Ranking variants of a minibinder against Pcc1

The target is the transcription factor Pcc1 from Methanobrevibacter.

Target sequence: MDDDLFSNIKSIKNEITFNFDSSEDAKIVYDSISIELETSPDYRSIVHISHLISKIILNIESKDLTSYRASINSVVKWINLVMDIRDLVN

Starting binder, the first parent sequence: SKENKELLKAAVDIVMFYKKIQKIKDKKEKQKKLKKVRKKLIKAYKMIGLPFELKDNDEKKLLVYINRLVQSILINEEAKRLFEKYLEEAENQ

This is the structural model for those sequences.
Amino acid sequence: MDDDLFSNIKSIKNEITFNFDSSEDAKIVYDSISIELETSPDYRSIVHISHLISKIILNIESKDLTSYRASINSVVKWINLVMDIRDLVN
Amino acid sequence: SKENKELLKAAVDIVMFYKKIQKIKDKKEKQKKLKKVRKKLIKAYKMIGLPFELKDNDEKKLLVYINRLVQSILINEEAKRLFEKYLEEAENQ
Repeated sequence: MDDDLFSNIKSIKNEITFNFDSSEDAKIVYDSISIELETSPDYRSIVHISHLISKIILNIESKDLTSYRASINSVVKWINLVMDIRDLVN
Repeated sequence: SKENKELLKAAVDIVMFYKKIQKIKDKKEKQKKLKKVRKKLIKAYKMIGLPFELKDNDEKKLLVYINRLVQSILINEEAKRLFEKYLEEAENQ
């Protein structure tokens, strides 16, 4: 049995903007994670990511809250990893 | 597994080698070292079975491929913790 509190929800749509200190940071992050998001199997969400100057814009459409949270957590995890490596190698 | 540890150590080697290149001022020497980064990446990508399509030694593009390599390796918390441990050990050299 599915105990999801939001089991009647047909979809969740959200747009999230990640702001970076520079366009160079945003571009490196975008280039590093975008192919993985577009080709990764088995999201229960539709995830689209775009780059605008010093921003990364994330658009997510998910079937339920659990899938939505998983998608956001994955994207944030990868952004943090890219930034950690950038900080390490600079 | 043994193969996972080899890949993690190869990734750390690539990251630390790339870090050392950032301090090189001589353009000719830096380009020579960036060629070595590309060669290390080709070997690592072959180990994980992913295509490696970069044909030049562009510094920023190589960093993107390094990030993608690390992303593909760090699929769970154990791999992440080992990677961070090996990085810390390499930094304290």

All structures and binding effects described here are predicted by computer rather than measured in a laboratory.

Problem 1. State whether the binder mutation R68I is predicted to be favourable or unfavourable for binding.

Solution. Strongly unfavourable, so the parent sequence stays. In binder helix 3, Arg68 hydrogen-bonds to the backbone of target Asp31 and lies against target Ser32 and Ile35. With isoleucine, the binder cannot be placed reliably, perhaps because this shorter side chain cannot donate that bond.

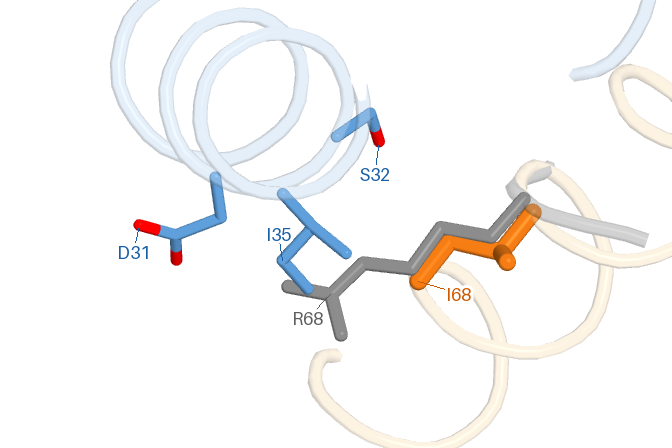
R68I beside target Asp31, Ser32 and Ile35, with the old side chain gray, the new one orange and target residues blue. Dashes in these pictures mark polar contacts in a single prediction; the text counts only contacts that most of the models share.

Problem 2. Does L74R reduce predicted binding to the target?

Solution. Yes, it reduces it sharply, and the mutation is dropped. Leu74, in binder helix 3, touches target Leu81, whereas the arginine variant has no dependable bound arrangement. A charged group is probably a poor partner for this nonpolar spot.

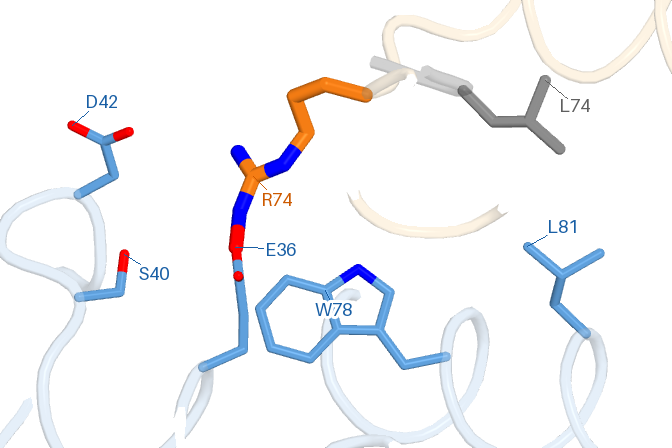
L74R with target Glu36, Trp78 and Leu81.

Problem 3. What is the predicted binding outcome of I75K?

Solution. A large reduction, so the parent sequence is unchanged. Ile75, in binder helix 3, makes no consistent target contact, yet lysine here leaves the binder's position uncertain. The contacts do not explain the loss.

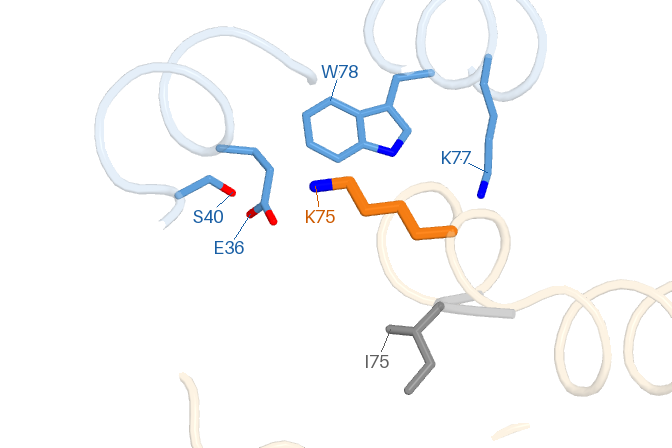
I75K overlaid on the parent's pose, near target Glu36, Ser40, Lys77 and Trp78.

Problem 4. Say whether E91L is expected to compromise binding.

Solution. It is not; it greatly strengthens predicted binding, and this variant becomes the parent sequence. Position 91, in binder helix 4, meets target Leu88 before and after, but leucine likely suits that nonpolar neighbour better than charged glutamate does.

Contacts also shift elsewhere. Binder Leu74 and Ile75 now reach target Trp78, and binder Gln71 touches target Glu36 while giving up its hydrogen bond to the backbone of target Ser32. Binder Val15 loses contact with target Leu88.

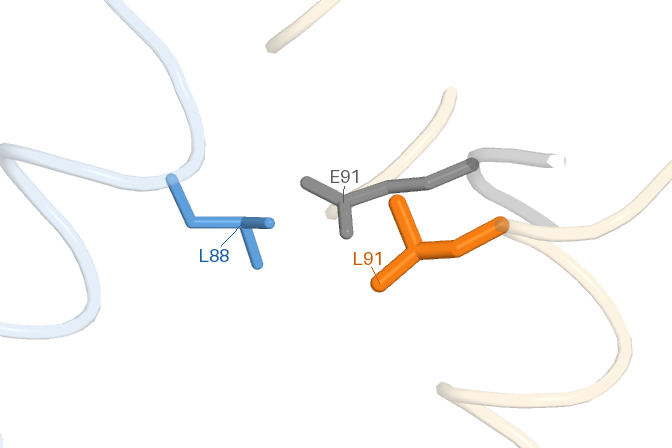
E91L beside target Leu88.

Problem 5. Could you say whether K60Y is a favourable change for predicted binding?

Solution. It is neutral, and is not kept. In the new parent sequence, Lys60 of binder helix 3 rests on target Ile28. Tyrosine retains that contact, hydrogen-bonds to the backbones of target Lys27 and Ile28, and both touches and hydrogen-bonds to target Asp31. Binder Leu63 also reaches target Val89, but binder Leu74 and Ile75 leave target Trp78, so gains and losses may cancel.

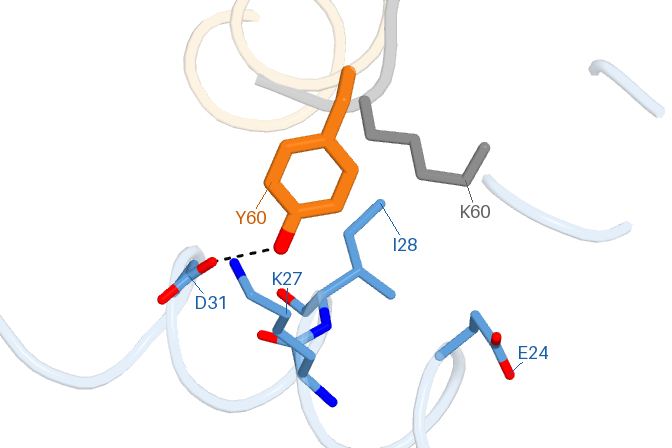
K60Y with target Glu24, Lys27, Ile28 and Asp31.

Problem 6. Does Y18R improve the binder's computed affinity?

Solution. No, computed affinity drops steeply, and the parent sequence stands. Tyr18, in binder helix 1, sits against target Val89. With arginine, no convincing complex emerges, which suggests that the aromatic ring covers this valine better than a flexible, charged chain can.

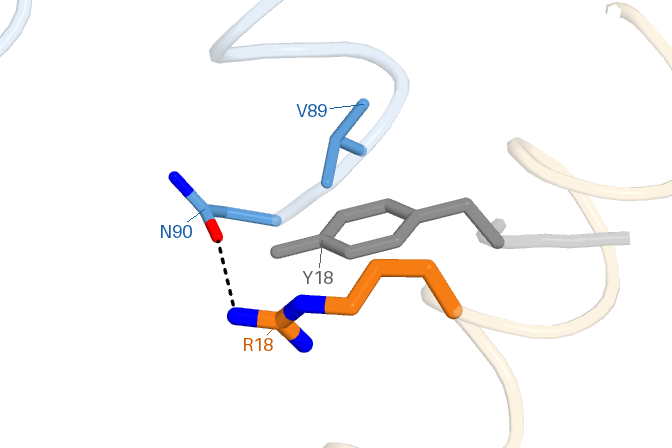
Y18R near target Val89 and Asn90.

Problem 7. State whether L91F is favourable or unfavourable for modelled binding.

Solution. Unfavourable, so binder Leu91 stays. Phenylalanine still contacts target Leu88, while binder Leu74 parts from target Trp78. That contact also disappears in the neutral round 5, so it is at most a partial explanation. Since leucine outranks both glutamate and phenylalanine, shape seems to matter here along with nonpolar character.

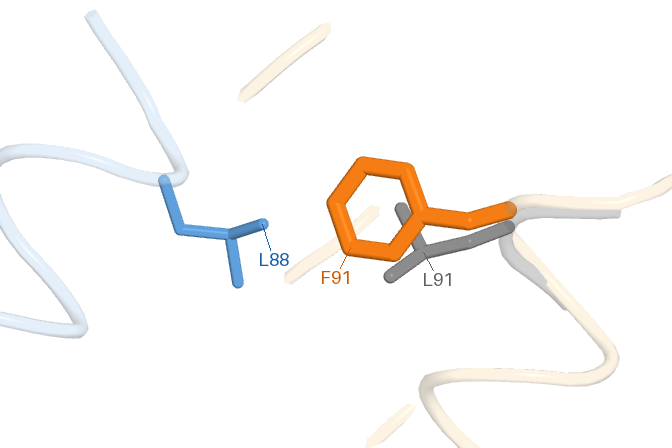
L91F beside target Leu88.

Problem 8. Is V70S expected to reduce binding to the target?

Solution. Yes, by a wide margin, and it is set aside. Val70, in binder helix 3, nestles against target Leu81 and Ile85, which the smaller, polar serine only grazes. Binder Val64, Gln71 and Leu74 also lose their respective contacts with target Ile28, Glu36 and Trp78. Thinning this hydrophobic patch appears to loosen the fit along the helix.

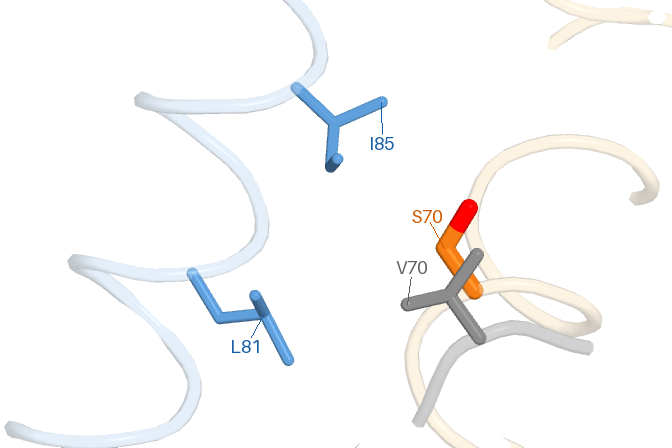
V70S with target Leu81 and Ile85.

Problem 9. What is the computed binding outcome of V12I?

Solution. No meaningful shift, and the parent sequence keeps Val12. Neither side chain at this position in binder helix 1 makes a lasting contact with the target, which probably explains why a little extra bulk is tolerated.

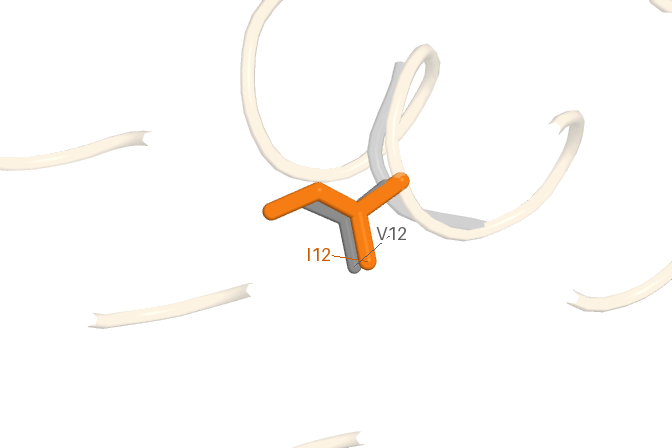
V12I, with no target residue near enough to be drawn.

Problem 10. Say whether K60N compromises predicted binding.

Solution. No, predicted binding is intact, though without a gain the mutation is not carried forward. Binder Asn60 keeps lysine's contact with target Ile28 and adds packing and a hydrogen bond with target Glu24. Binder Gln71 trades target Glu36 for target Leu81. Together with round 5, this suggests a tolerant position where extra hydrogen bonds bring little, perhaps because water satisfies the same groups.

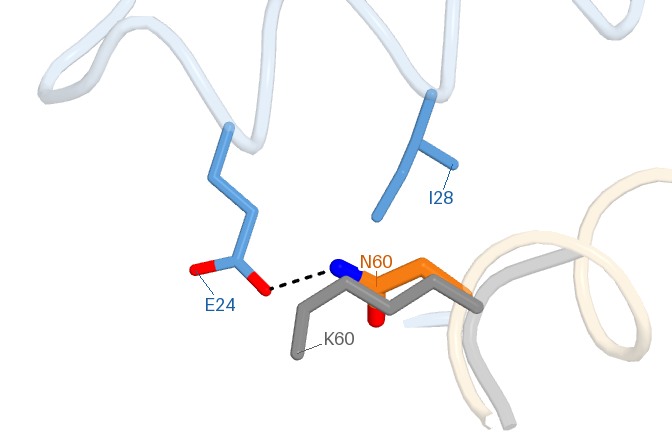
K60N with target Glu24 and Ile28.

Problem 11. Is V64S predicted to be a favourable change for binding?

Solution. No, it is highly unfavourable and is discarded. Val64, in binder helix 3, lies against target Ile28 and Asp31. The serine variant has no clear docking position, plausibly because it offers too little nonpolar surface to the target's isoleucine.

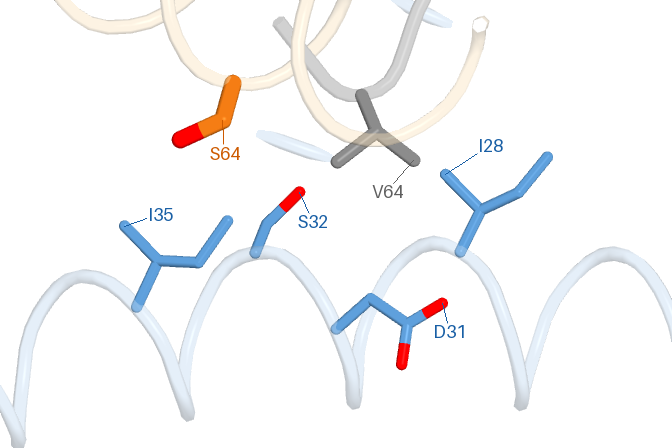
V64S near target Ile28, Asp31, Ser32 and Ile35.

Problem 12. Does V64L improve the modelled affinity for the target?

Solution. No, modelled affinity falls heavily, so binder Val64 remains. Leucine is nonpolar too, but valine's fit against target Ile28 and Asp31 gives way to an uncertain complex. With both serine and leucine faring badly, the site seems to need valine's compact, branched shape as well as its hydrophobicity.

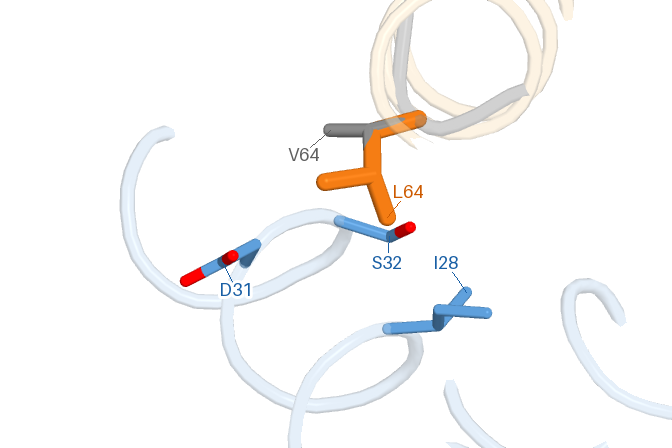
V64L overlaid on the parent's pose, with target Ile28, Asp31 and Ser32.

Problem 13. State whether K19I is expected to be favourable or unfavourable for binding.

Solution. Very unfavourable, and it is not adopted. Lys19, in binder helix 1, hydrogen-bonds to the backbone of target Leu88 and touches target Val89. Isoleucine contacts both residues but cannot make the bond.

Elsewhere, binder Gln22 reaches target Val89, and binder Ile75 leaves target Trp78. Binder Gln71 exchanges target Glu36 for target Ile33 and a hydrogen bond to the backbone of target Ser32. The added contacts apparently fail to offset the losses, among which lysine's hydrogen bond may be the important one.

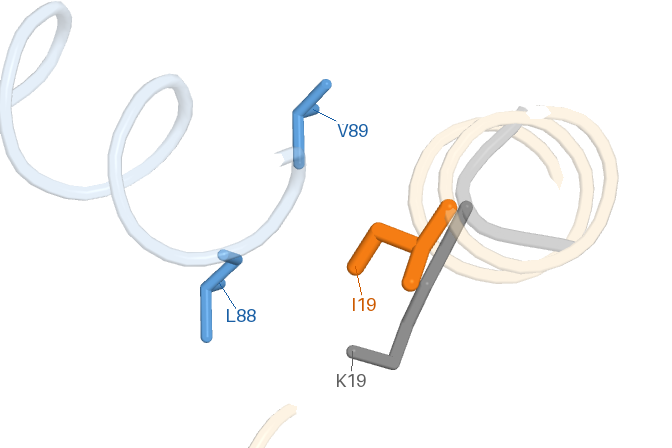
K19I beside target Leu88 and Val89.

Problem 14. Does L87Y reduce computed binding?

Solution. Yes, severely, and the parent sequence is retained. Leu87, in binder helix 4, presses on target Leu88, as binder Leu91 does. Tyrosine leaves no trustworthy placement of the binder, possibly because its larger ring does not fit this cluster of leucines.

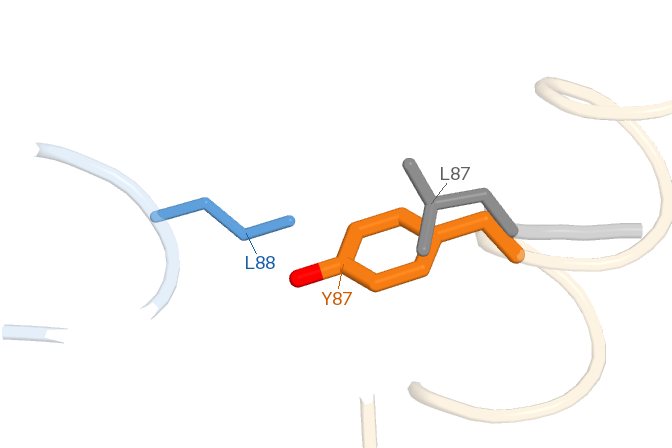
L87Y overlaid on the parent's pose, beside target Leu88.

Problem 15. What binding outcome is predicted for V70D?

Solution. A large reduction, so binder Val70 stays. Aspartate would put a charge where valine meets target Leu81 and Ile85, and no reliable complex is found. Stripping water from a carboxylate is costly, and as in round 8, the patch appears to need a nonpolar partner.

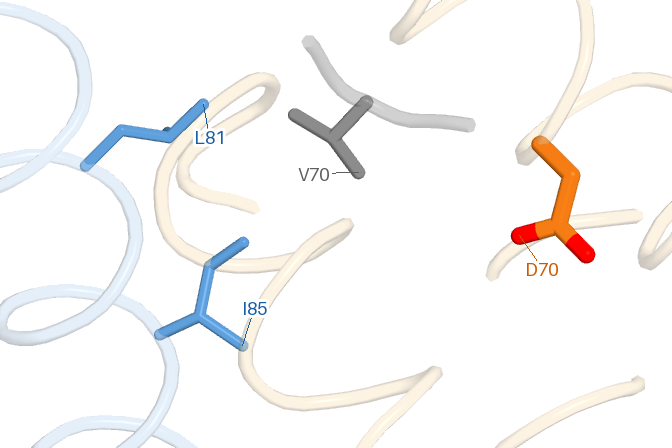
V70D overlaid on the parent's pose, with target Leu81 and Ile85.

Problem 16. Say whether N67Y compromises modelled binding.

Solution. Yes, modelled binding is badly compromised, and the mutation is left out. Asn67, in binder helix 3, hydrogen-bonds to target Ser32 and fits against both it and target Val82. With tyrosine, the bound arrangement is unresolved; the ring is probably too large to preserve this close polar fit.

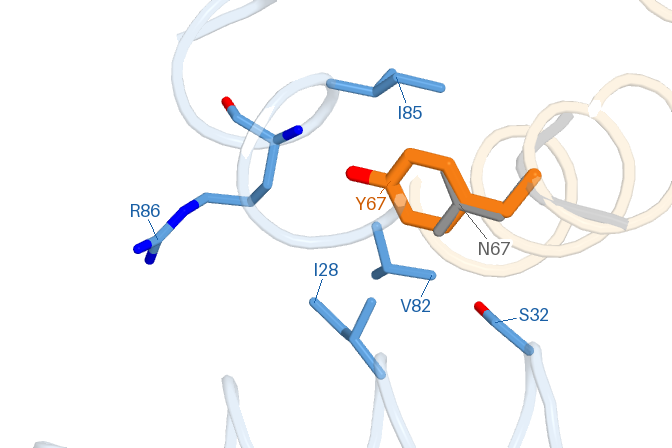
N67Y among target Ile28, Ser32, Val82, Ile85 and Arg86.

Problem 17. Could you say whether I75K, now made in the parent sequence carrying E91L, is favourable for predicted binding?

Solution. Yes, favourable, and it joins the parent sequence. Binder Ile75 touches target Trp78 in this background. Lysine keeps that contact and also reaches target Glu36, forming a salt bridge. Its hydrocarbon stem likely suits the ring while its charged tip pairs with the acid.

The same mutation is very harmful in round 3, and the two backgrounds differ only by E91L. A reasonable inference is that binder Leu91 settles the complex so that position 75 sits where lysine is useful.

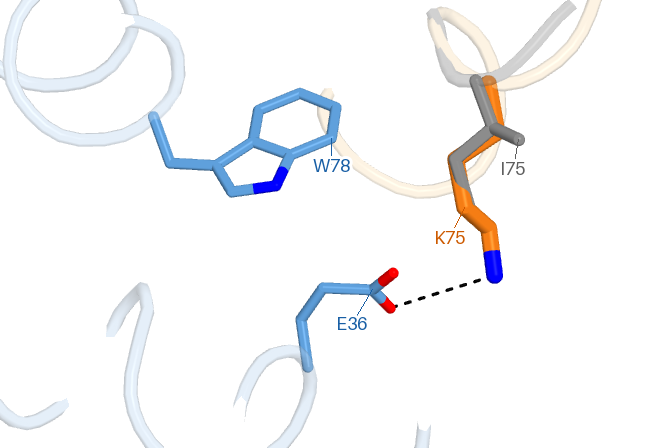
I75K with target Glu36 and Trp78.

The best design overall carries E91L and I75K. Its predicted binding is far better than that of the starting binder, and its interface is modelled with confidence.

Final sequence: SKENKELLKAAVDIVMFYKKIQKIKDKKEKQKKLKKVRKKLIKAYKMIGLPFELKDNDEKKLLVYINRLVQSILKNEEAKRLFEKYLEEALNQ

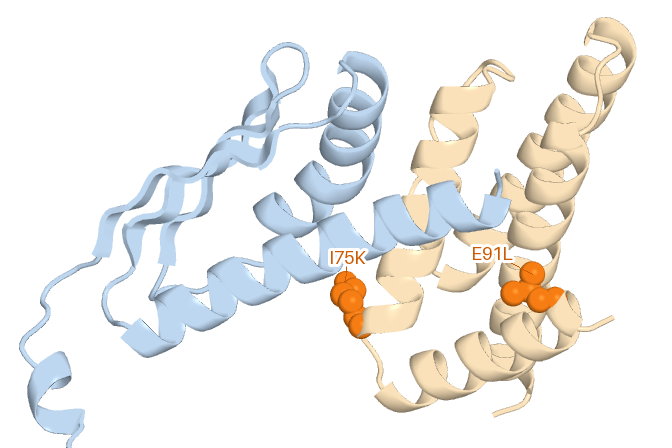
The whole final complex, with the target pale blue, the binder pale orange and the side chains changed by E91L and I75K as orange spheres.

Against Pcc1, the predictions favour an interface carried by binder helix 3, with closely fitted nonpolar side chains: Val64 against target Ile28, Val70 against target Leu81 and Ile85, and Leu74 against target Trp78 and Leu81. On the same helix, they favour Asn67 hydrogen-bonding to target Ser32 and Arg68 to the backbone of target Asp31. Binder Lys75 is preferred beside target Glu36 and Trp78, provided binder Leu91 is present.

Around target Leu88 and Val89, the predictions favour leucines at binder positions 87 and 91, an aromatic ring at 18, and a lysine at 19 that reaches the target backbone. Binder positions 12 and 60 tolerate the substitutions tried. The changes to avoid are polar or charged groups at the nonpolar contacts, larger side chains at binder positions 64, 67, 87 and 91, and nonpolar replacements for the binder's hydrogen-bond donors at 19 and 68.